Q: A tryptophan sits among tyrosines and phenylalanines on a largely helical patch of the target, a Chitinophaga protein of the SMI1/KNR4 family (SUKH-1).

Its sequence is: MAAEYLYMDFLLGYKEYFGIAGACTEEEVTEIEGKLGVKFPRSYREVYLILGKHRGFRFIDDNSYKFPQYEEMRAGAEEIMSQCDIDFVLDKNMFIVGCFMENGIFYFFKLNEGDDPPVYRYEEGDREYKLTAESCSSFIQQRNWYSGYLYLKKGEDKKSEKG

The starting minibinder, 85 residues long, is: MSKKQKLAQEIIDMIEEGGDEVELEDVLDLLEEYADDEPENDEESKALKKKLLIAVFGFIGKKQMKDPDLDTKRAAALFQKIMKQ

The predicted pose of the binder on its target:
Amino acid sequence: MAAEYLYMDFLLGYKEYFGIAGACTEEEVTEIEGKLGVKFPRSYREVYLILGKHRGFRFIDDNSYKFPQYEEMRAGAEEIMSQCDIDFVLDKNMFIVGCFMENGIFYFFKLNEGDDPPVYRYEEGDREYKLTAESCSSFIQQRNWYSGYLYLKKGEDKKSEKG
Amino acid sequence: MSKKQKLAQEIIDMIEEGGDEVELEDVLDLLEEYADDEPENDEESKALKKKLLIAVFGFIGKKQMKDPDLDTKRAAALFQKIMKQ
Repeated sequence: MAAEYLYMDFLLGYKEYFGIAGACTEEEVTEIEGKLGVKFPRSYREVYLILGKHRGFRFIDDNSYKFPQYEEMRAGAEEIMSQCDIDFVLDKNMFIVGCFMENGIFYFFKLNEGDDPPVYRYEEGDREYKLTAESCSSFIQQRNWYSGYLYLKKGEDKKSEKG
Repeated sequence: MSKKQKLAQEIIDMIEEGGDEVELEDVLDLLEEYADDEPENDEESKALKKKLLIAVFGFIGKKQMKDPDLDTKRAAALFQKIMKQ
């Protein structure tokens, strides 16, 4: 039987159209969850099931099953927060999905806000974070553009060289 | 070239020649016009479609790097429509 995706079916469309490999199995995602000590919302779990091993269509520079990268993102988020007084703390319920030190921005969702949770953004200098997407699926659909471009362009350039 | 192929090339040229001056909505208007035409499944049309989508990926990505609040929902919907053709 084909897997049914509730939230990230659009990623399957990209995968099929561009011929991209790199899905995690259910067991691999469960292993990642165990190593991180978290339970992914269903929507985010689907990202790994579709493209978890592939960087090109990940909207974030995150390779969570290679744990040093997640811990580096979380440390980066804490450094961004250290620049001024803020009204929140980064706790275990907040899962970082992108950290951009050069811009002083990080993105996260909360592990207890349902299967397709809202995504928040913190910007260096602010006292509090803001809602940036009403759902994880919307966030991912709207933010894989440049990394996808770099991956796809690299593939096309190689075809031209062989051609 | 067919009308659809000419439109795809026009969008690619606009993106490559216009740089930062090109507005997202102008690209999406043309992309929607492209998406409304009948699908073409010859190898040249499929290759050009892929080149088009890649160029639009880069264009939107660059805009979004400058404006983290850029709304790309329309673009995403058009991509889904085009990829299913």

How do they meet?

A: Binder helices 3 and 4 and their connecting loop lie against that tryptophan, the target's Trp145, and its neighbours. All structures and outcomes here are computed predictions, not measurements. Each design makes substitutions in the incumbent, the best binder so far, and is compared with it.

Q: What happens with Leu53 to Arg and Ile60 to Leu, in helix 3?

A: The design scores far below the incumbent, with no reliable placement on the target. Leu53 rests against target Tyr17 and Phe18, and Ile60 against target Trp145. A charge among those rings is plausibly costly, though the reshaped side chain at 60 could contribute.

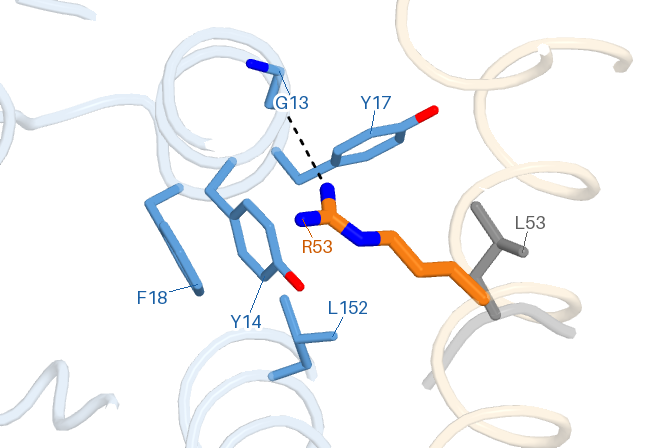
Leu53 to Arg near target Tyr17 and Phe18, with the old side chain gray, the new one orange and target residues blue. In every panel, a dashed line is a polar contact in that particular model; the text goes by what most predictions agree on, which may be fewer bonds.

Q: And Lys73 to Thr with Ala76 to Trp, in helix 4?

A: The modelled interaction gets weaker. Thr73 loses the lysine's backbone hydrogen bond to target Gln142. Trp76 keeps alanine's contacts with target Gln141 and Trp145 and reaches Phe10, but the extra surface brings no net benefit.

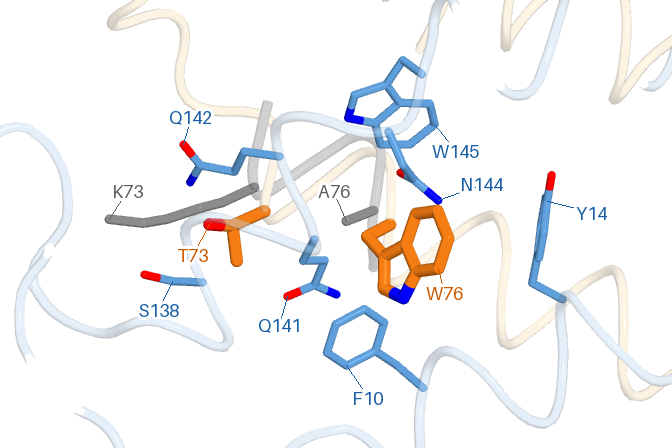
Lys73 to Thr and Ala76 to Trp near target Phe10, Gln141, Gln142 and Trp145.

Q: What about Ile54 to Ala with Phe57 to Pro?

A: The modelled interface deteriorates sharply, leaving no dependable bound arrangement. Ile54 lies along the target helix bearing Tyr149 and Leu152, while the binder's Phe57 nestles among those residues, Tyr14, Trp145 and the target's own Phe57. Both substitutions remove hydrophobic surface, and proline may also distort helix 3.

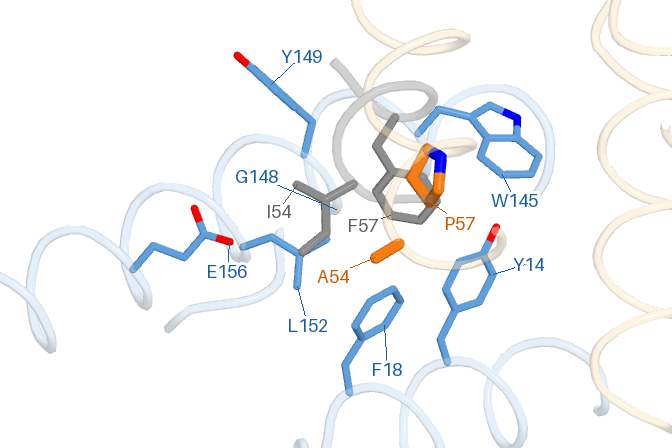
Ile54 to Ala and Phe57 to Pro near target Trp145, Tyr149 and Leu152.

Q: Suppose Phe57 goes to Tyr and Gly58 to Glu?

A: This design is predicted to bind far more weakly. Tyr57 keeps most ring contacts and hydrogen-bonds to the backbone of target Asn144. Glu58 presses on target Tyr149, which glycine only grazes. Binder Ile54 loses Tyr149 and the binder's backbone bonds to target Gln142 disappear, suggesting that the added bulk shifts the fit.

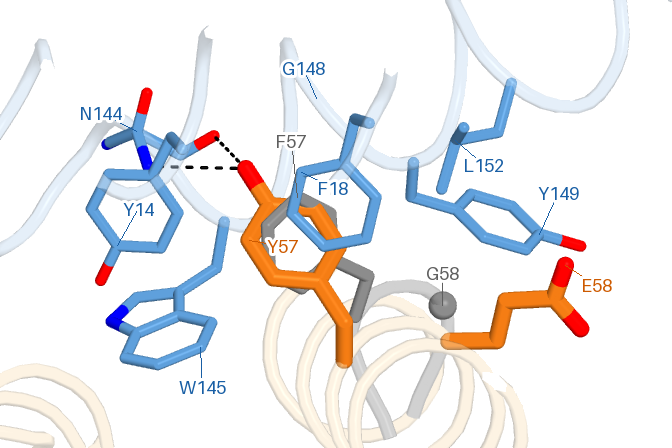
Phe57 to Tyr and Gly58 to Glu near target Asn144, Trp145 and Tyr149.

Q: How do Lys62 to Gln and Met65 to Lys fare, later in helix 3?

A: The modelled interface improves, and both substitutions enter the incumbent. The original residues lean on target Tyr146. Lys65 still does, presumably through its hydrocarbon stem, while Gln62 only brushes it. These contacts do not explain the gain.

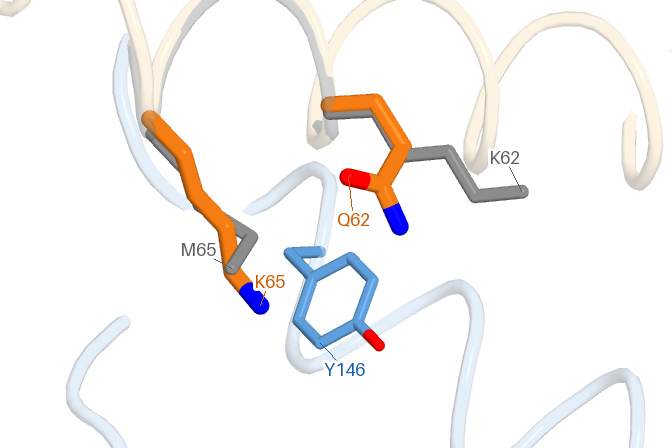
Lys62 to Gln and Met65 to Lys beside target Tyr146.

Q: What of Phe57 to Gln with Phe79 to His, in helix 4?

A: It scores below the incumbent. Gln57 hydrogen-bonds to target Tyr14 and the backbone of Asn144 and Trp145, but gives up Leu152 and the target's Phe57. His79 retains phenylalanine's contacts with target Tyr14 and Trp145. Polar bonds seem a poor exchange for hydrophobic packing here.

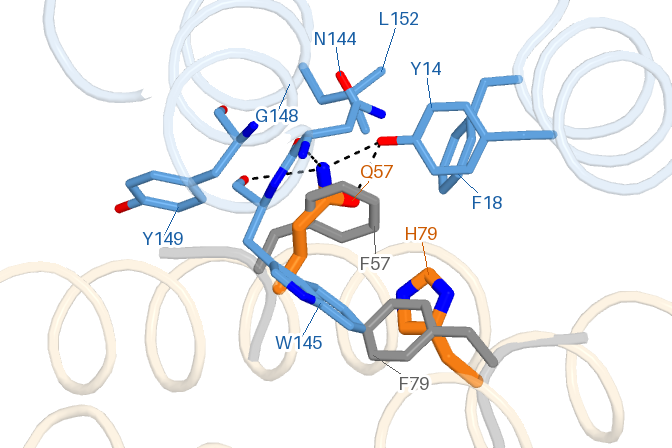
Phe57 to Gln and Phe79 to His near target Tyr14, Asn144 and Trp145.

Q: And Phe57 to Ala with Asp69 to Met, in the loop?

A: The modelled interaction gets much weaker. Ala57 scarcely reaches target Trp145 and Tyr149, probably leaving the aromatic pocket empty. Met69 touches target Arg121 but cannot replace the aspartate's salt bridge to it. Either loss could matter.

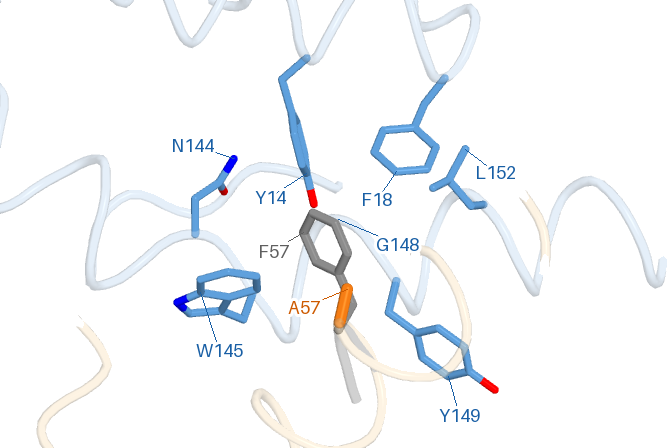
Phe57 to Ala near target Trp145 and Tyr149.

Q: What follows from Lys49 to Pro, in helix 3, with Phe57 to Tyr?

A: Predicted binding is weaker. Pro49 largely loses the lysine's contact with target Tyr17. Tyr57 hydrogen-bonds to target Asn144 but no longer meets the target's Phe57. Both tyrosine designs fall short, hinting that the hydroxyl is unhelpful, though neither isolates it.

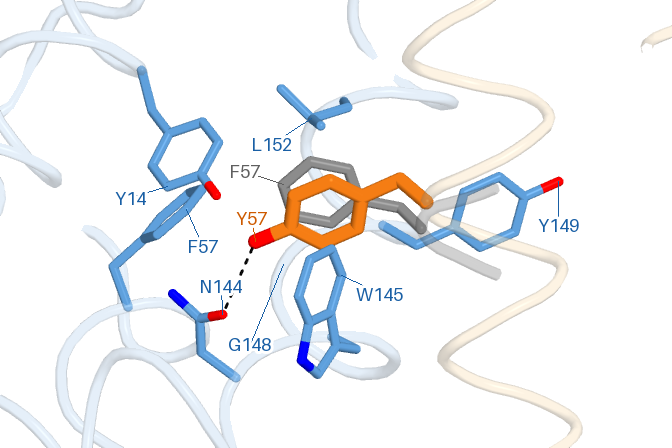
Phe57 to Tyr near target Phe57, Asn144 and Trp145.

Q: How about Phe57 to Trp with Asp69 to Asn?

A: The modelled interface deteriorates. Trp57 adds target Phe18 and a hydrogen bond to the backbone of Trp145, but loses the target's Phe57. Binder Ile54 slips off target Leu152, and binder Ala76 off Trp145, so the larger ring may displace its neighbours. Asn69 reduces the salt bridge with target Arg121 to a hydrogen bond.

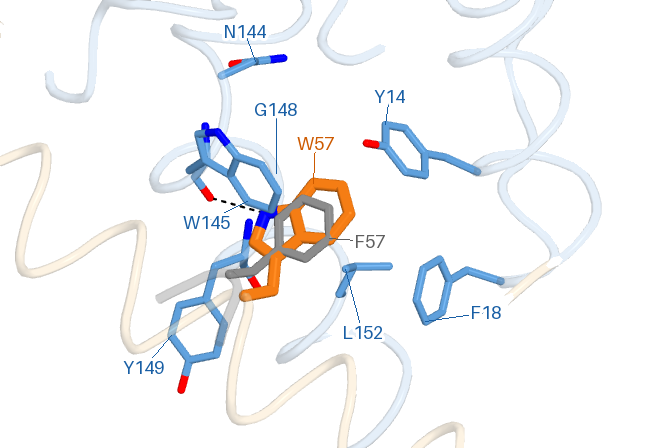
Phe57 to Trp near target Phe18, Trp145 and Leu152.

Q: What do Lys49 to Tyr and Thr72 to Ile, in the loop, do?

A: The design falls far below the incumbent, and the model cannot place it with confidence. Lys49 lies against target Tyr17, while Thr72 hydrogen-bonds to target Trp145 and the backbone of Gln142. Isoleucine lacks threonine's hydroxyl, a likely cost, although Tyr49 may share the blame.

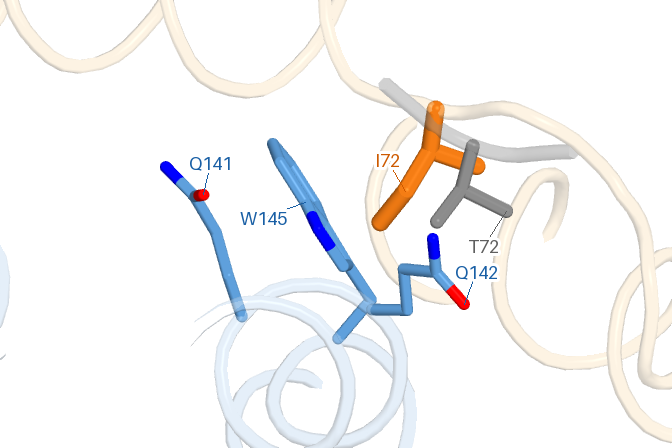
Thr72 to Ile near target Gln141, Gln142 and Trp145.

Q: And Lys73 to Leu with Ala76 to Pro?

A: The modelled interaction is essentially unchanged, and the incumbent stays. Leu73 rests on target Gln142, which the incumbent's lysine only skims, while binder Thr72 loses its backbone bond there. Pro76 preserves alanine's contacts with target Gln141 and Trp145, perhaps because it is compact and near the start of its helix.

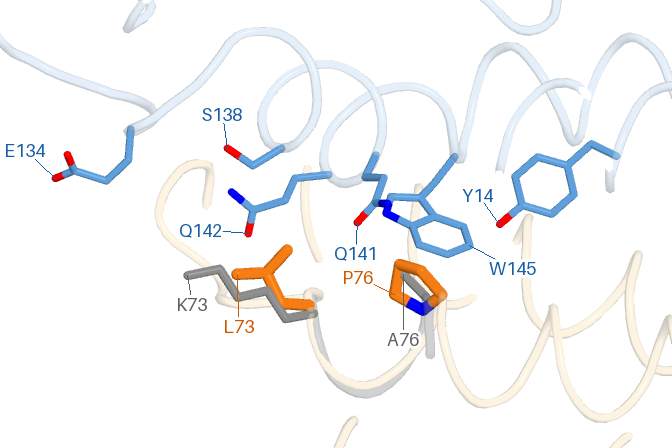
Lys73 to Leu and Ala76 to Pro near target Gln141, Gln142 and Trp145.

Q: What about Gln62 to Ile with Ala75 to Trp, in helix 4?

A: This one is predicted to bind more weakly. Ile62 makes fuller contact with target Tyr146, and Trp75 touches target Trp145 as alanine does. However, binder Phe57 loses the target's Tyr14 and Phe57, so added bulk may pry it from its pocket.

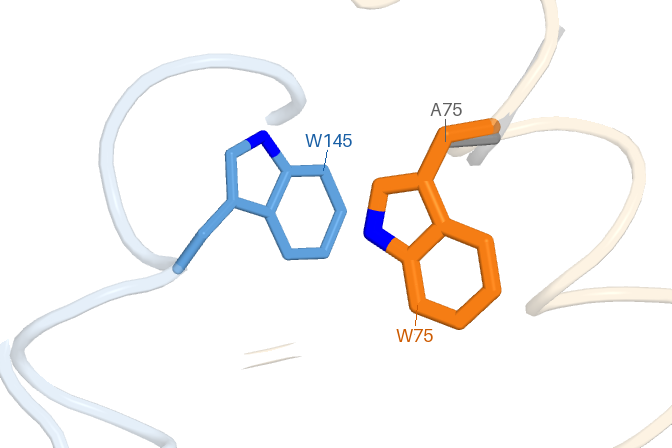
Ala75 to Trp beside target Trp145.

Q: And Gln62 to Phe with Ala75 to Leu?

A: Again the design scores below the incumbent. Phe62 settles against target Tyr146, Leu75 keeps the Trp145 contact, and binder Lys50 gains a salt bridge to target Glu156. Yet the two Phe57 rings separate once more, consistent with crowding at 62, 75 or both.

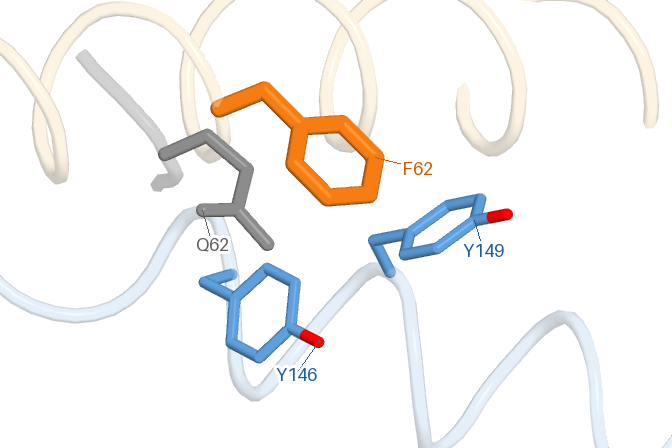
Gln62 to Phe near target Tyr146 and Tyr149.

Q: How does Lys49 to Glu fare with Met83 to Phe, in helix 4?

A: The modelled interaction gets stronger, and both substitutions are carried forward. Glu49 stays against target Tyr17 and adds a hydrogen bond, a natural pairing for a carboxylate and a phenol. Phe83 keeps methionine's contacts with target Gly13, Tyr14 and Tyr17 and extends to Phe18. Either could supply the gain.

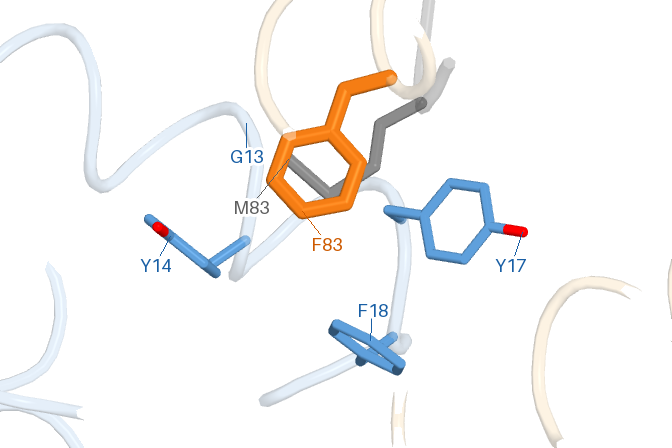
Met83 to Phe near target Gly13, Tyr14, Tyr17 and Phe18.

Q: What happens with Ala76 to His and Gln80 to Trp?

A: The modelled interface deteriorates greatly. His76 gains hydrogen bonds to target Tyr14 and Gln141, but Trp80 abandons glutamine's packing and backbone bond with target Phe10 for Gly13 and Tyr14. Binder Glu49 loses target Tyr17 and binder Phe79 loses Trp145, suggesting that the larger residues unseat the helices.

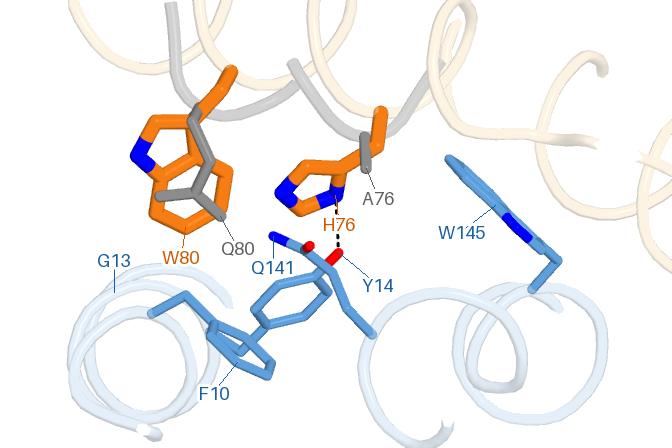
Ala76 to His and Gln80 to Trp near target Phe10, Tyr14 and Gln141.

Q: Which design is best overall?

A: The one combining Lys49 to Glu, Lys62 to Gln, Met65 to Lys and Met83 to Phe. It scores far above the start, with a confidently predicted interface.

Its sequence is: MSKKQKLAQEIIDMIEEGGDEVELEDVLDLLEEYADDEPENDEESKALEKKLLIAVFGFIGQKQKKDPDLDTKRAAALFQKIFKQ

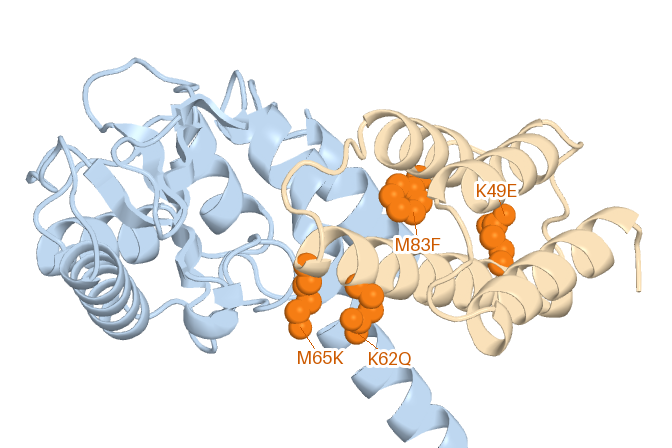
The final complex, with the target pale blue, the binder pale orange and side chains that differ from the start as orange spheres.

Q: What does this target want from a binder?

A: Substitutions come in pairs, so single-position preferences are inferences. The predictions favor a hydrophobic core of binder Leu53, Ile54, Phe57, Ile60 and Phe79 against the target's aromatic patch, extended by Phe83. Every design replacing the binder's Phe57 scores lower.

Around that core, they favor binder Glu49 bonding to target Tyr17, Asp69 pairing with target Arg121, Thr72 bonding to target Gln142 and Trp145, and Gln80 reaching the backbone of target Phe10. Polar Gln62 and Lys65 suit the edge by target Tyr146, and compact residues suit binder positions 75 and 76 beside Trp145. They disfavor charge in the core, proline in helix 3, and bulk that gains local contacts while disturbing the packing elsewhere.